Designing a minibinder against a universal stress protein

The target is a universal stress protein from Pseudomonadota. The site takes in a helical stretch, the loops near it and the edge of a strand, and mixes hydrophobic, polar and acidic side chains.

Target sequence: MYKRILVAIDGSDTSRHAFDAALALAKEHGAELQPFYVVENAAIYYNVPGYDPSVLRDQLVAQGNALAADFTKLMQAAGVKGATVMSEASSINDVSTLILDGAKAFGADLLVLGTHGRRGFRRLVLGSIAEQCVRHATLPVLLIPAAAHTDADQDL

Starting 94-residue binder: QSLAEQAAAVETPEDLLELVREFLRKVDEELAKTKSPEKRKLLRALSFVLKEMEKKVEEIMNDPEDEAENEDLYHVLKRKSKALIQIFDNQKAQ

Computed backbone of the complex, before any changes:
């Protein structure tokens, strides 16, 4: 069924669950998997006078490259073809567009996203990034909820 | 408790606010004792960004109107905190 799967990742535990699900699905279908990592540079989001953004940006990009290499190693260990792609966002508003453009450039036939359910907010909330991806997607989207405590799953 | 350990334990915006404030305190302590111009430049940049992050976390806690946008911002700020802690810890090791 699916042959080219893109999974959006950000280094969080929630995105790790999405990656694990996408990896299992890719292995089952013999699909190519492309983790898509968006780097969120704090300096770009906060244009601050007297601040030199290149020092923090370069270190954040280096951290993102290391994370991307780790995901590629996990795929190799599982025998799944593909490589992680990294893209840099200048604004949080660009993230959903970057993910959808990445899916198009990869020729994805499935987009996998994590969602965040948090005890602190007392309910499951679909983040605006995932909502925008679903709203504008032209391909199937699979949403993977965060791993939840048993009580949270029951929603008492 | 190290900043990295505290960051791993963050589960709520309140936890995140405590982390950012503790991080700011540690950055200011290091700045007070560091004489290297290059390290001071980095520590001042961290202090400034962390103060902006503190304001954003407070906005999340005080403005429940857009839960979807607040959820995204919370996770962005949590990830940024972890990344900035690594930068801070690395400069201390030098």
């Amino acid at each position: 069924m699916y042959k080219r799967i893109l999974v959006a990742i950000d280094g969080s535990d929630t995105s790790r669950h999405a990656f694990d699900a996408a990896l299992a699905l890719a292995k089952e279908h013999g699909a190519e998997l492309q983790p898509f990592y968006v780097v969120e540079n704090a300096a770009i989001y906060y244009n601050v006078p007297g601040y030199d953004p290149s020092v923090l940006r370069d270190q954040l990009v280096a951290q993102g490259n290391a994370l991307a290499a780790d995901f590629t190693k996990l795929m190799q260990a599982a025998g799944v073809k593909g490589a992680t792609v990294m893209s840099e966002a200048s604004s949080i508003n660009d993230v959903s567009t970057l993910i959808l453009d990445g899916a198009k450039a990869f020729g994805a036939d499935l987009l996998v996203l994590g969602t965040h359910g948090r005890r602190g907010f007392r309910r499951l909330v679909l983040g605006s990034i995932a909502e925008q991806c679903v709203r504008h997607a032209t391909l199937p989207v699979l949403l993977i909820p965060a791993a939840a405590h048993t009580d949270a799953d029951q929603d008492l | 408790q190290s900043l990295a350990e505290q960051a791993a334990a963050v589960e709520t915006p309140e936890d995140l606010l405590e982390l950012v404030r503790e991080f700011l305190r540690k950055v200011d302590e290091e700045l007070a004792k560091t004489k290297s111009p290059e390290k001071r430049k980095l520590l001042r940049a961290l202090s400034f960004v962390l103060k902006e992050m503190e304001k954003k976390v407070e906005e999340i806690m005080n403005d429940p109107e857009d839960e979807a946008e607040n959820e995204d911002l919370y996770h962005v700020l949590k990830r940024k905190s972890k990344a900035l802690i690594q930068i801070f810890d690395n400069q201390k090791a030098q």

All structures and binding outcomes here are computer predictions, not measurements. The binder faces the site mainly with its third and fourth helices. Each variant is compared with the template, the best design up to that point.

What does K80M do in the binder's fourth helix? The variant is expected to be a stronger binder and becomes the template. Lys80 lay against the target's Ala42 and Tyr45, while methionine meets Glu40 and Ala42 in a shifted pose. An uncharged chain probably suits this partly hydrophobic spot better.

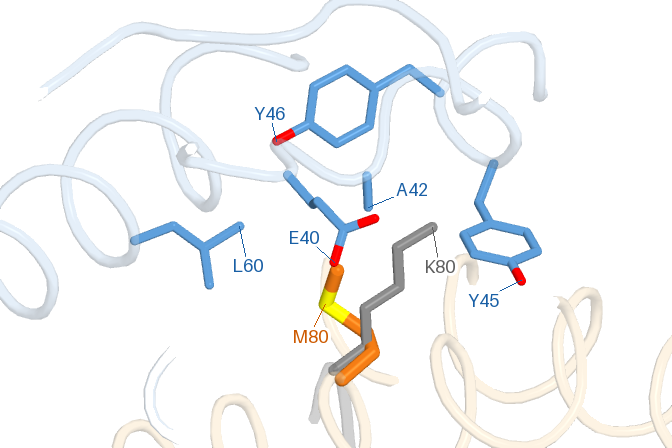
K80M near the target's Glu40, Ala42 and Tyr45, with the old side chain gray, the new one orange and target residues blue. These views use one predicted model apiece and draw its polar contacts as dashes; a bond that most other predictions lack is treated as absent in the text.

How does D72M+A83K fare on the same helix? Stronger binding is expected, so both substitutions are carried forward. Asp72 gives up a hydrogen bond to the target's Ser128, and Met72 only grazes Asn93 and Gln132. Lys83 keeps alanine's backbone hydrogen bond to the target's Gln63, adding a salt bridge to Glu40 and contact with Leu60. The charge pairing may help, but the pose moves and neither substitution is tested alone.

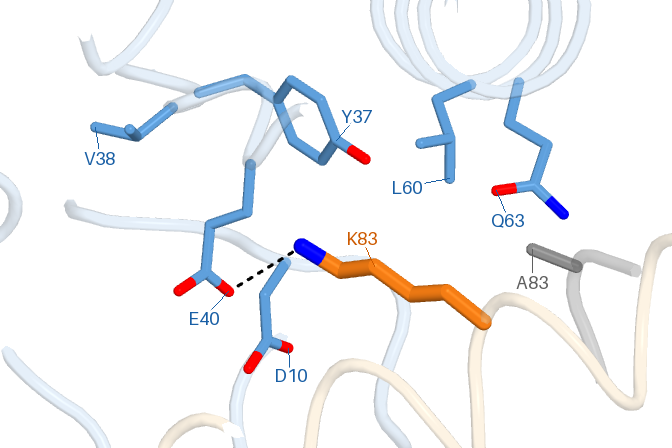
A83K with the target's Glu40, Leu60 and Gln63.

What follows from V76A, also on the fourth helix? This is expected to be a stronger binder and is kept. Valine touched the target's Tyr45 and Ile92, and alanine retains Ile92. Lost contact hardly explains a gain, though a smaller side chain may let the helix settle closer.

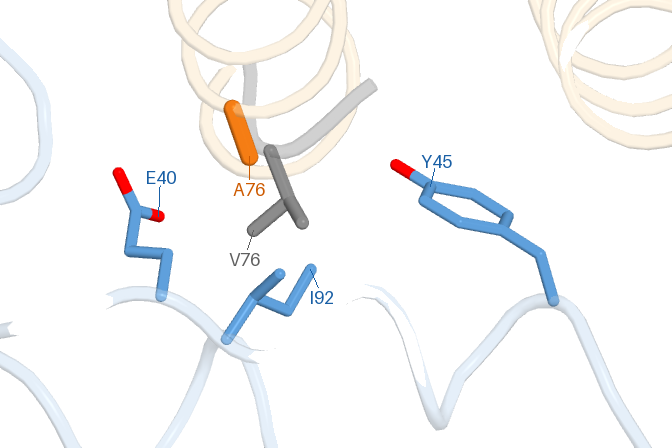
V76A with the target's Glu40, Tyr45 and Ile92.

And H75E, next door? The variant is expected to bind more strongly and joins the template. Histidine only brushed the target's Ser128. Glutamate rests against Gly127 and Ser128, hydrogen bonding to the serine's side chain and backbone. A carboxylate is a good acceptor for hydroxyl and amide groups, which likely accounts for the gain.

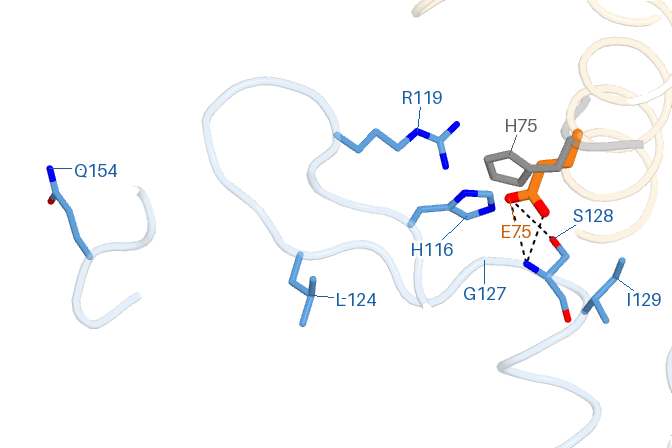
H75E with the target's Gly127, Ser128 and Ile129.

What about R79Y, one turn along? It is expected to be a much weaker binder, so Arg79 stays. Arginine formed a salt bridge with the target's Glu40 and touched Ile129. Tyrosine contacts Asp10 and Glu40 and hydrogen bonds to the Asp10 backbone, while the binder's Glu75 loses Gly127. Even with new hydrogen bonds from Lys83, a neutral ring seems a poor replacement for a positive charge here.

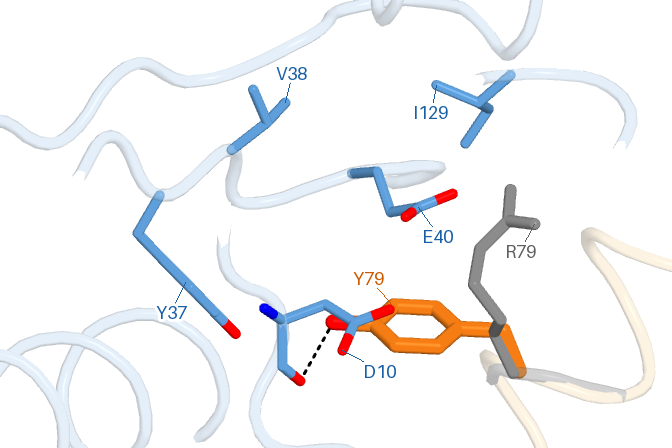
R79Y with the target's Asp10, Glu40 and Ile129.

Does V49L matter on the third helix? Expected binding is about the same, and the template keeps valine. Both side chains touch the target's Ala42, Tyr46 and Leu56, though leucine lets go of Tyr51. This hydrophobic patch appears to accept either.

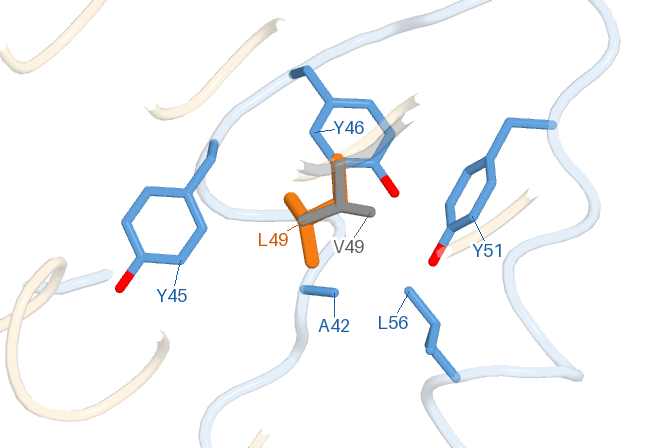
V49L with the target's Ala42, Tyr46, Tyr51 and Leu56.

What comes of L43Y+E52G on that helix? The pair is expected to make a stronger binder and is adopted. Position 43 has no lasting target contact before or after. Glu52 lay against the target's Tyr46, whereas glycine just skims Tyr45, and the binder's Ala76 loses a contact with Tyr45. Removing an acid from beside aromatic rings could help, but the contacts do not show which substitution matters.

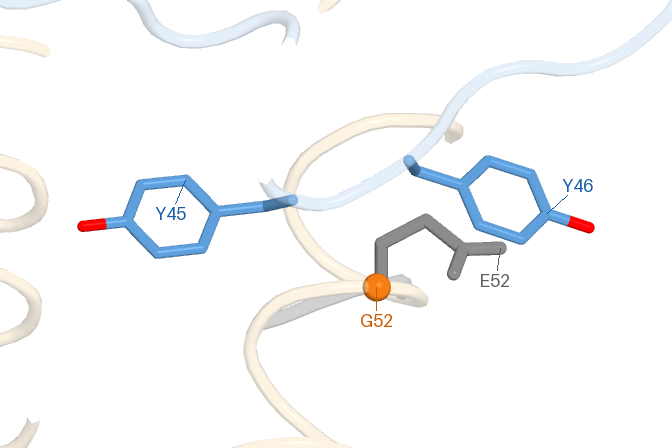
E52G with the target's Tyr45 and Tyr46.

How does E71K+I87A compare, at opposite ends of the fourth helix's contact face? Weaker binding is expected, and both are dropped. Position 71 stays peripheral, with faint contact to the target's Ser128 extending to Leu126 and Glu131. Ile87 covered the target's Gln59, Leu60 and Gln63, but alanine reaches only Gln59. Either the lost packing or the charge reversal could be responsible.

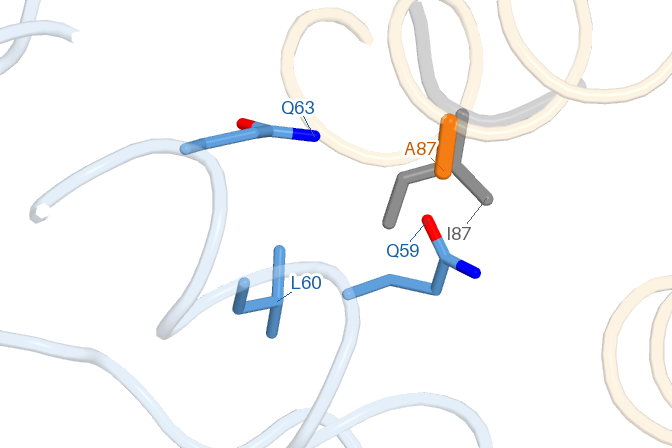
I87A with the target's Gln59, Leu60 and Gln63.

What happens with V49F+I87L? This variant is expected to be a far weaker binder and is set aside. Leu87 keeps isoleucine's partners. Phe49 adds the target's Tyr45 and Tyr46 to valine's current partners, Ala42 and Leu56, while the binder's Met53 loses Tyr45. The ring may crowd the patch, although the change of shape at 87 could also contribute.

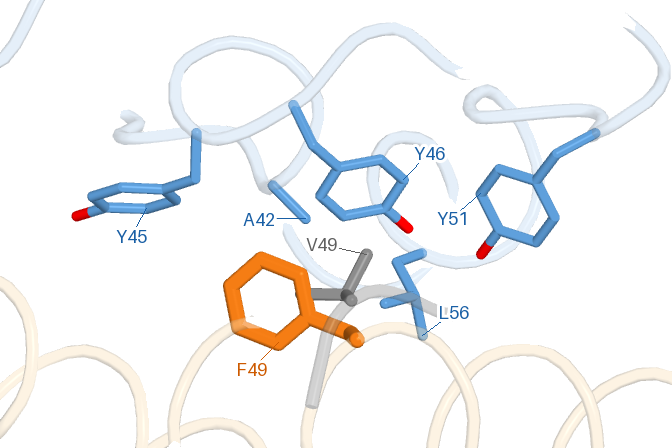
V49F with the target's Ala42, Tyr45, Tyr46 and Leu56.

Where does G52Y+I87S lead? Much weaker binding is expected, so the template stands. Gly52 sat close to the target's Tyr45, and Ile87 against Gln59, Leu60 and Gln63, but the variant has no reliable pose from which to read new contacts. Bulk at 52 and polarity at 87 are both plausible causes.

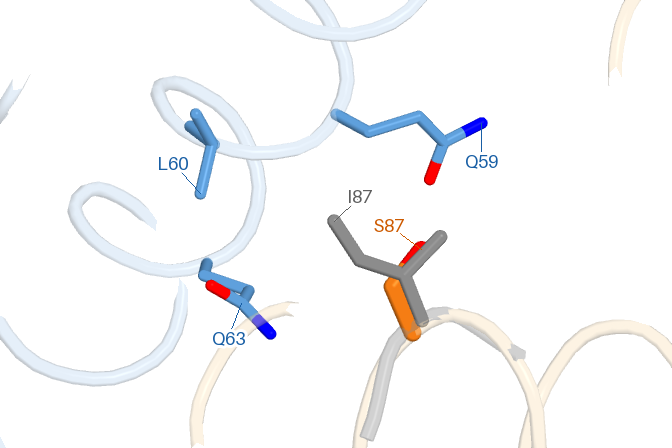
I87S, laid onto the template's pose, with the target's Gln59, Leu60 and Gln63.

What is the effect of Q1P+M80L? The result is expected to be a weaker binder and is not kept. The binder's first residue makes no steady target contact in either form. Met80 by now spans the target's Glu40, Ala42, Tyr45 and Leu60, and leucine misses Glu40. The binder's Met53 and Met72 also lose contacts. Leucine's shorter reach is the likelier cause, though it is not isolated.

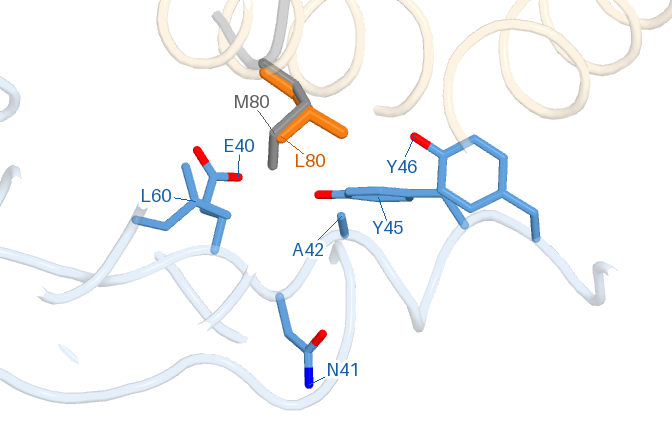
M80L with the target's Glu40, Ala42, Tyr45 and Leu60.

What does I87V do on its own? Expected binding is essentially unchanged, and isoleucine remains. Valine holds the target's Gln59 but gives up Leu60 and Gln63. Alanine lost the same partners, so those losses alone probably do not explain the E71K+I87A result.

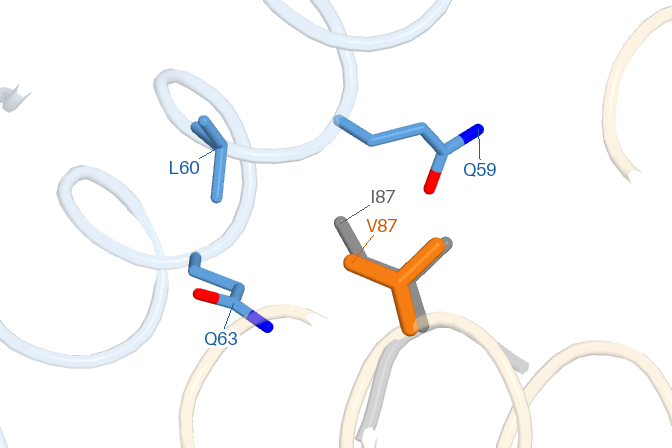
I87V with the target's Gln59, Leu60 and Gln63.

How does M80K, which restores the starting residue, play out? It is expected to be a much weaker binder, and methionine stays. Packing against the target's Glu40, Ala42, Tyr45 and Leu60 gives way to a hydrogen bond with the Glu40 backbone. That apparently cannot repay the lost hydrophobic contact, despite the acid nearby.

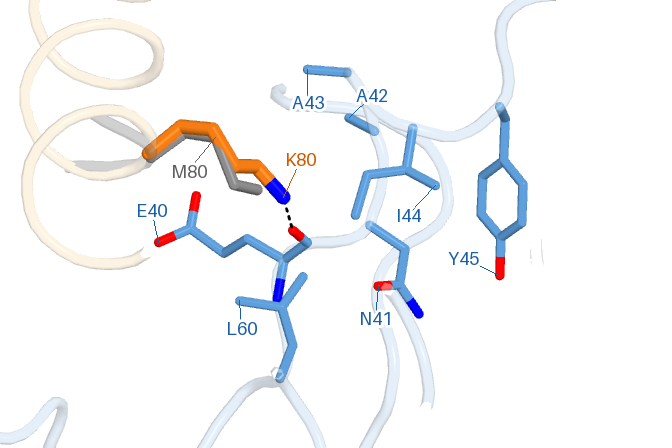
M80K with the target's Glu40, Ala42, Tyr45 and Leu60.

What of A45K on the third helix? A weaker binder is expected, so it is discarded. Alanine nestled against the target's Tyr51, Val55 and Leu56. Lysine loses Tyr51, the pose shifts, and the binder's Phe48 moves from the target's Val48 to Val55. A long, charged chain seems ill suited to this close, nonpolar spot.

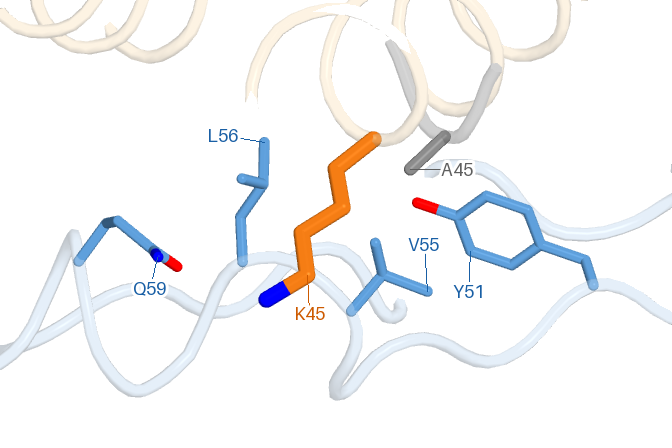
A45K with the target's Tyr51, Val55 and Leu56.

And M80I? This variant is expected to bind more weakly, leaving the template as it is. Isoleucine keeps the target's Glu40, Ala42 and Tyr45 but not Leu60, and the binder's Lys83 loses its salt bridge. As with leucine, a branched chain seems unable to span what flexible methionine does.

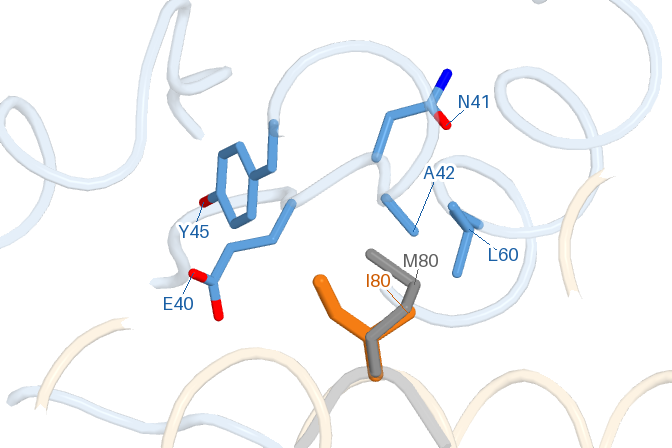
M80I with the target's Glu40, Ala42, Tyr45 and Leu60.

What does E75H+K83A do, returning two positions to their starting residues? It is expected to be a weaker binder and is not adopted. His75 touches the target's His116 instead of hydrogen bonding to Ser128. Ala83 keeps the backbone bond to Gln63 but loses Glu40 and Leu60. This fits the earlier gains, without separating the two contributions.

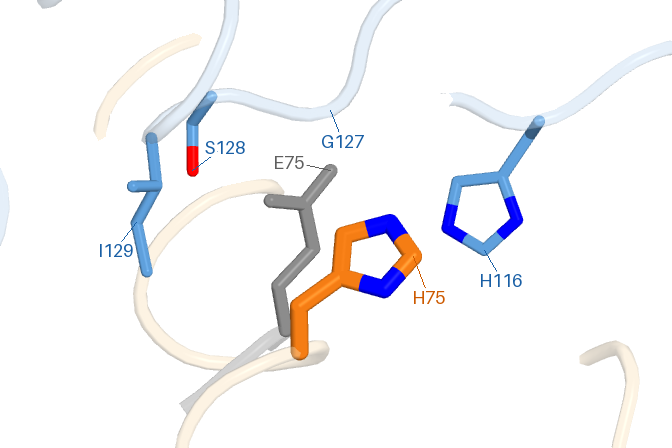
E75H with the target's His116, Gly127 and Ser128.

The best design carries L43Y+E52G+D72M+H75E+V76A+M80M's replacement of lysine, that is K80M, together with A83K. It is expected to be a far stronger binder than the start, and its interface is confidently predicted.

Final sequence: QSLAEQAAAVETPEDLLELVREFLRKVDEELAKTKSPEKRKLYRALSFVLKGMEKKVEEIMNDPEDEAENEMLYEALKRMSKKLIQIFDNQKAQ

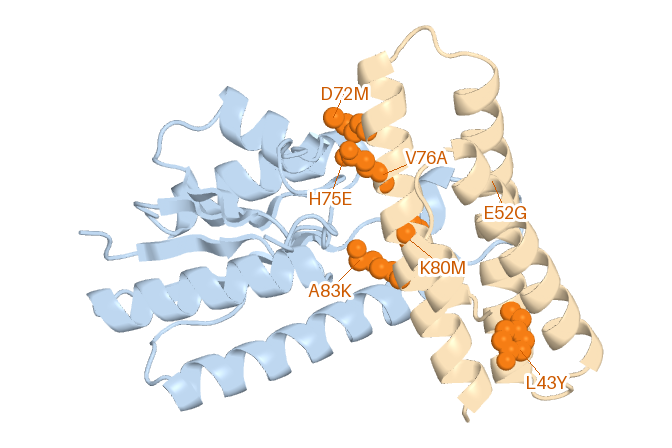
The final complex, with the target pale blue, the binder pale orange and side chains that differ from the start as orange spheres.

The predictions favor a binder whose fourth helix combines hydrophobic packing with well-placed charges. They prefer methionine at 80, spanning the target's Glu40, Ala42, Tyr45 and Leu60, and alanine at 76 against Ile92. Glutamate at 75 suits the target's Ser128, and arginine at 79 pairs with Glu40. Lys83 joins that pairing, though its support comes only from double substitutions, as does that for Met72, Gly52 and Tyr43.

Around the target's Leu56, the predictions favor modest nonpolar side chains: alanine at binder position 45 and valine or leucine at 49. Isoleucine or valine serves at 87, beside the target's Gln59. They argue against lysine at 45 or 80, branched chains at 80 and tyrosine at 79, and, less certainly, against aromatic rings at 49 or 52.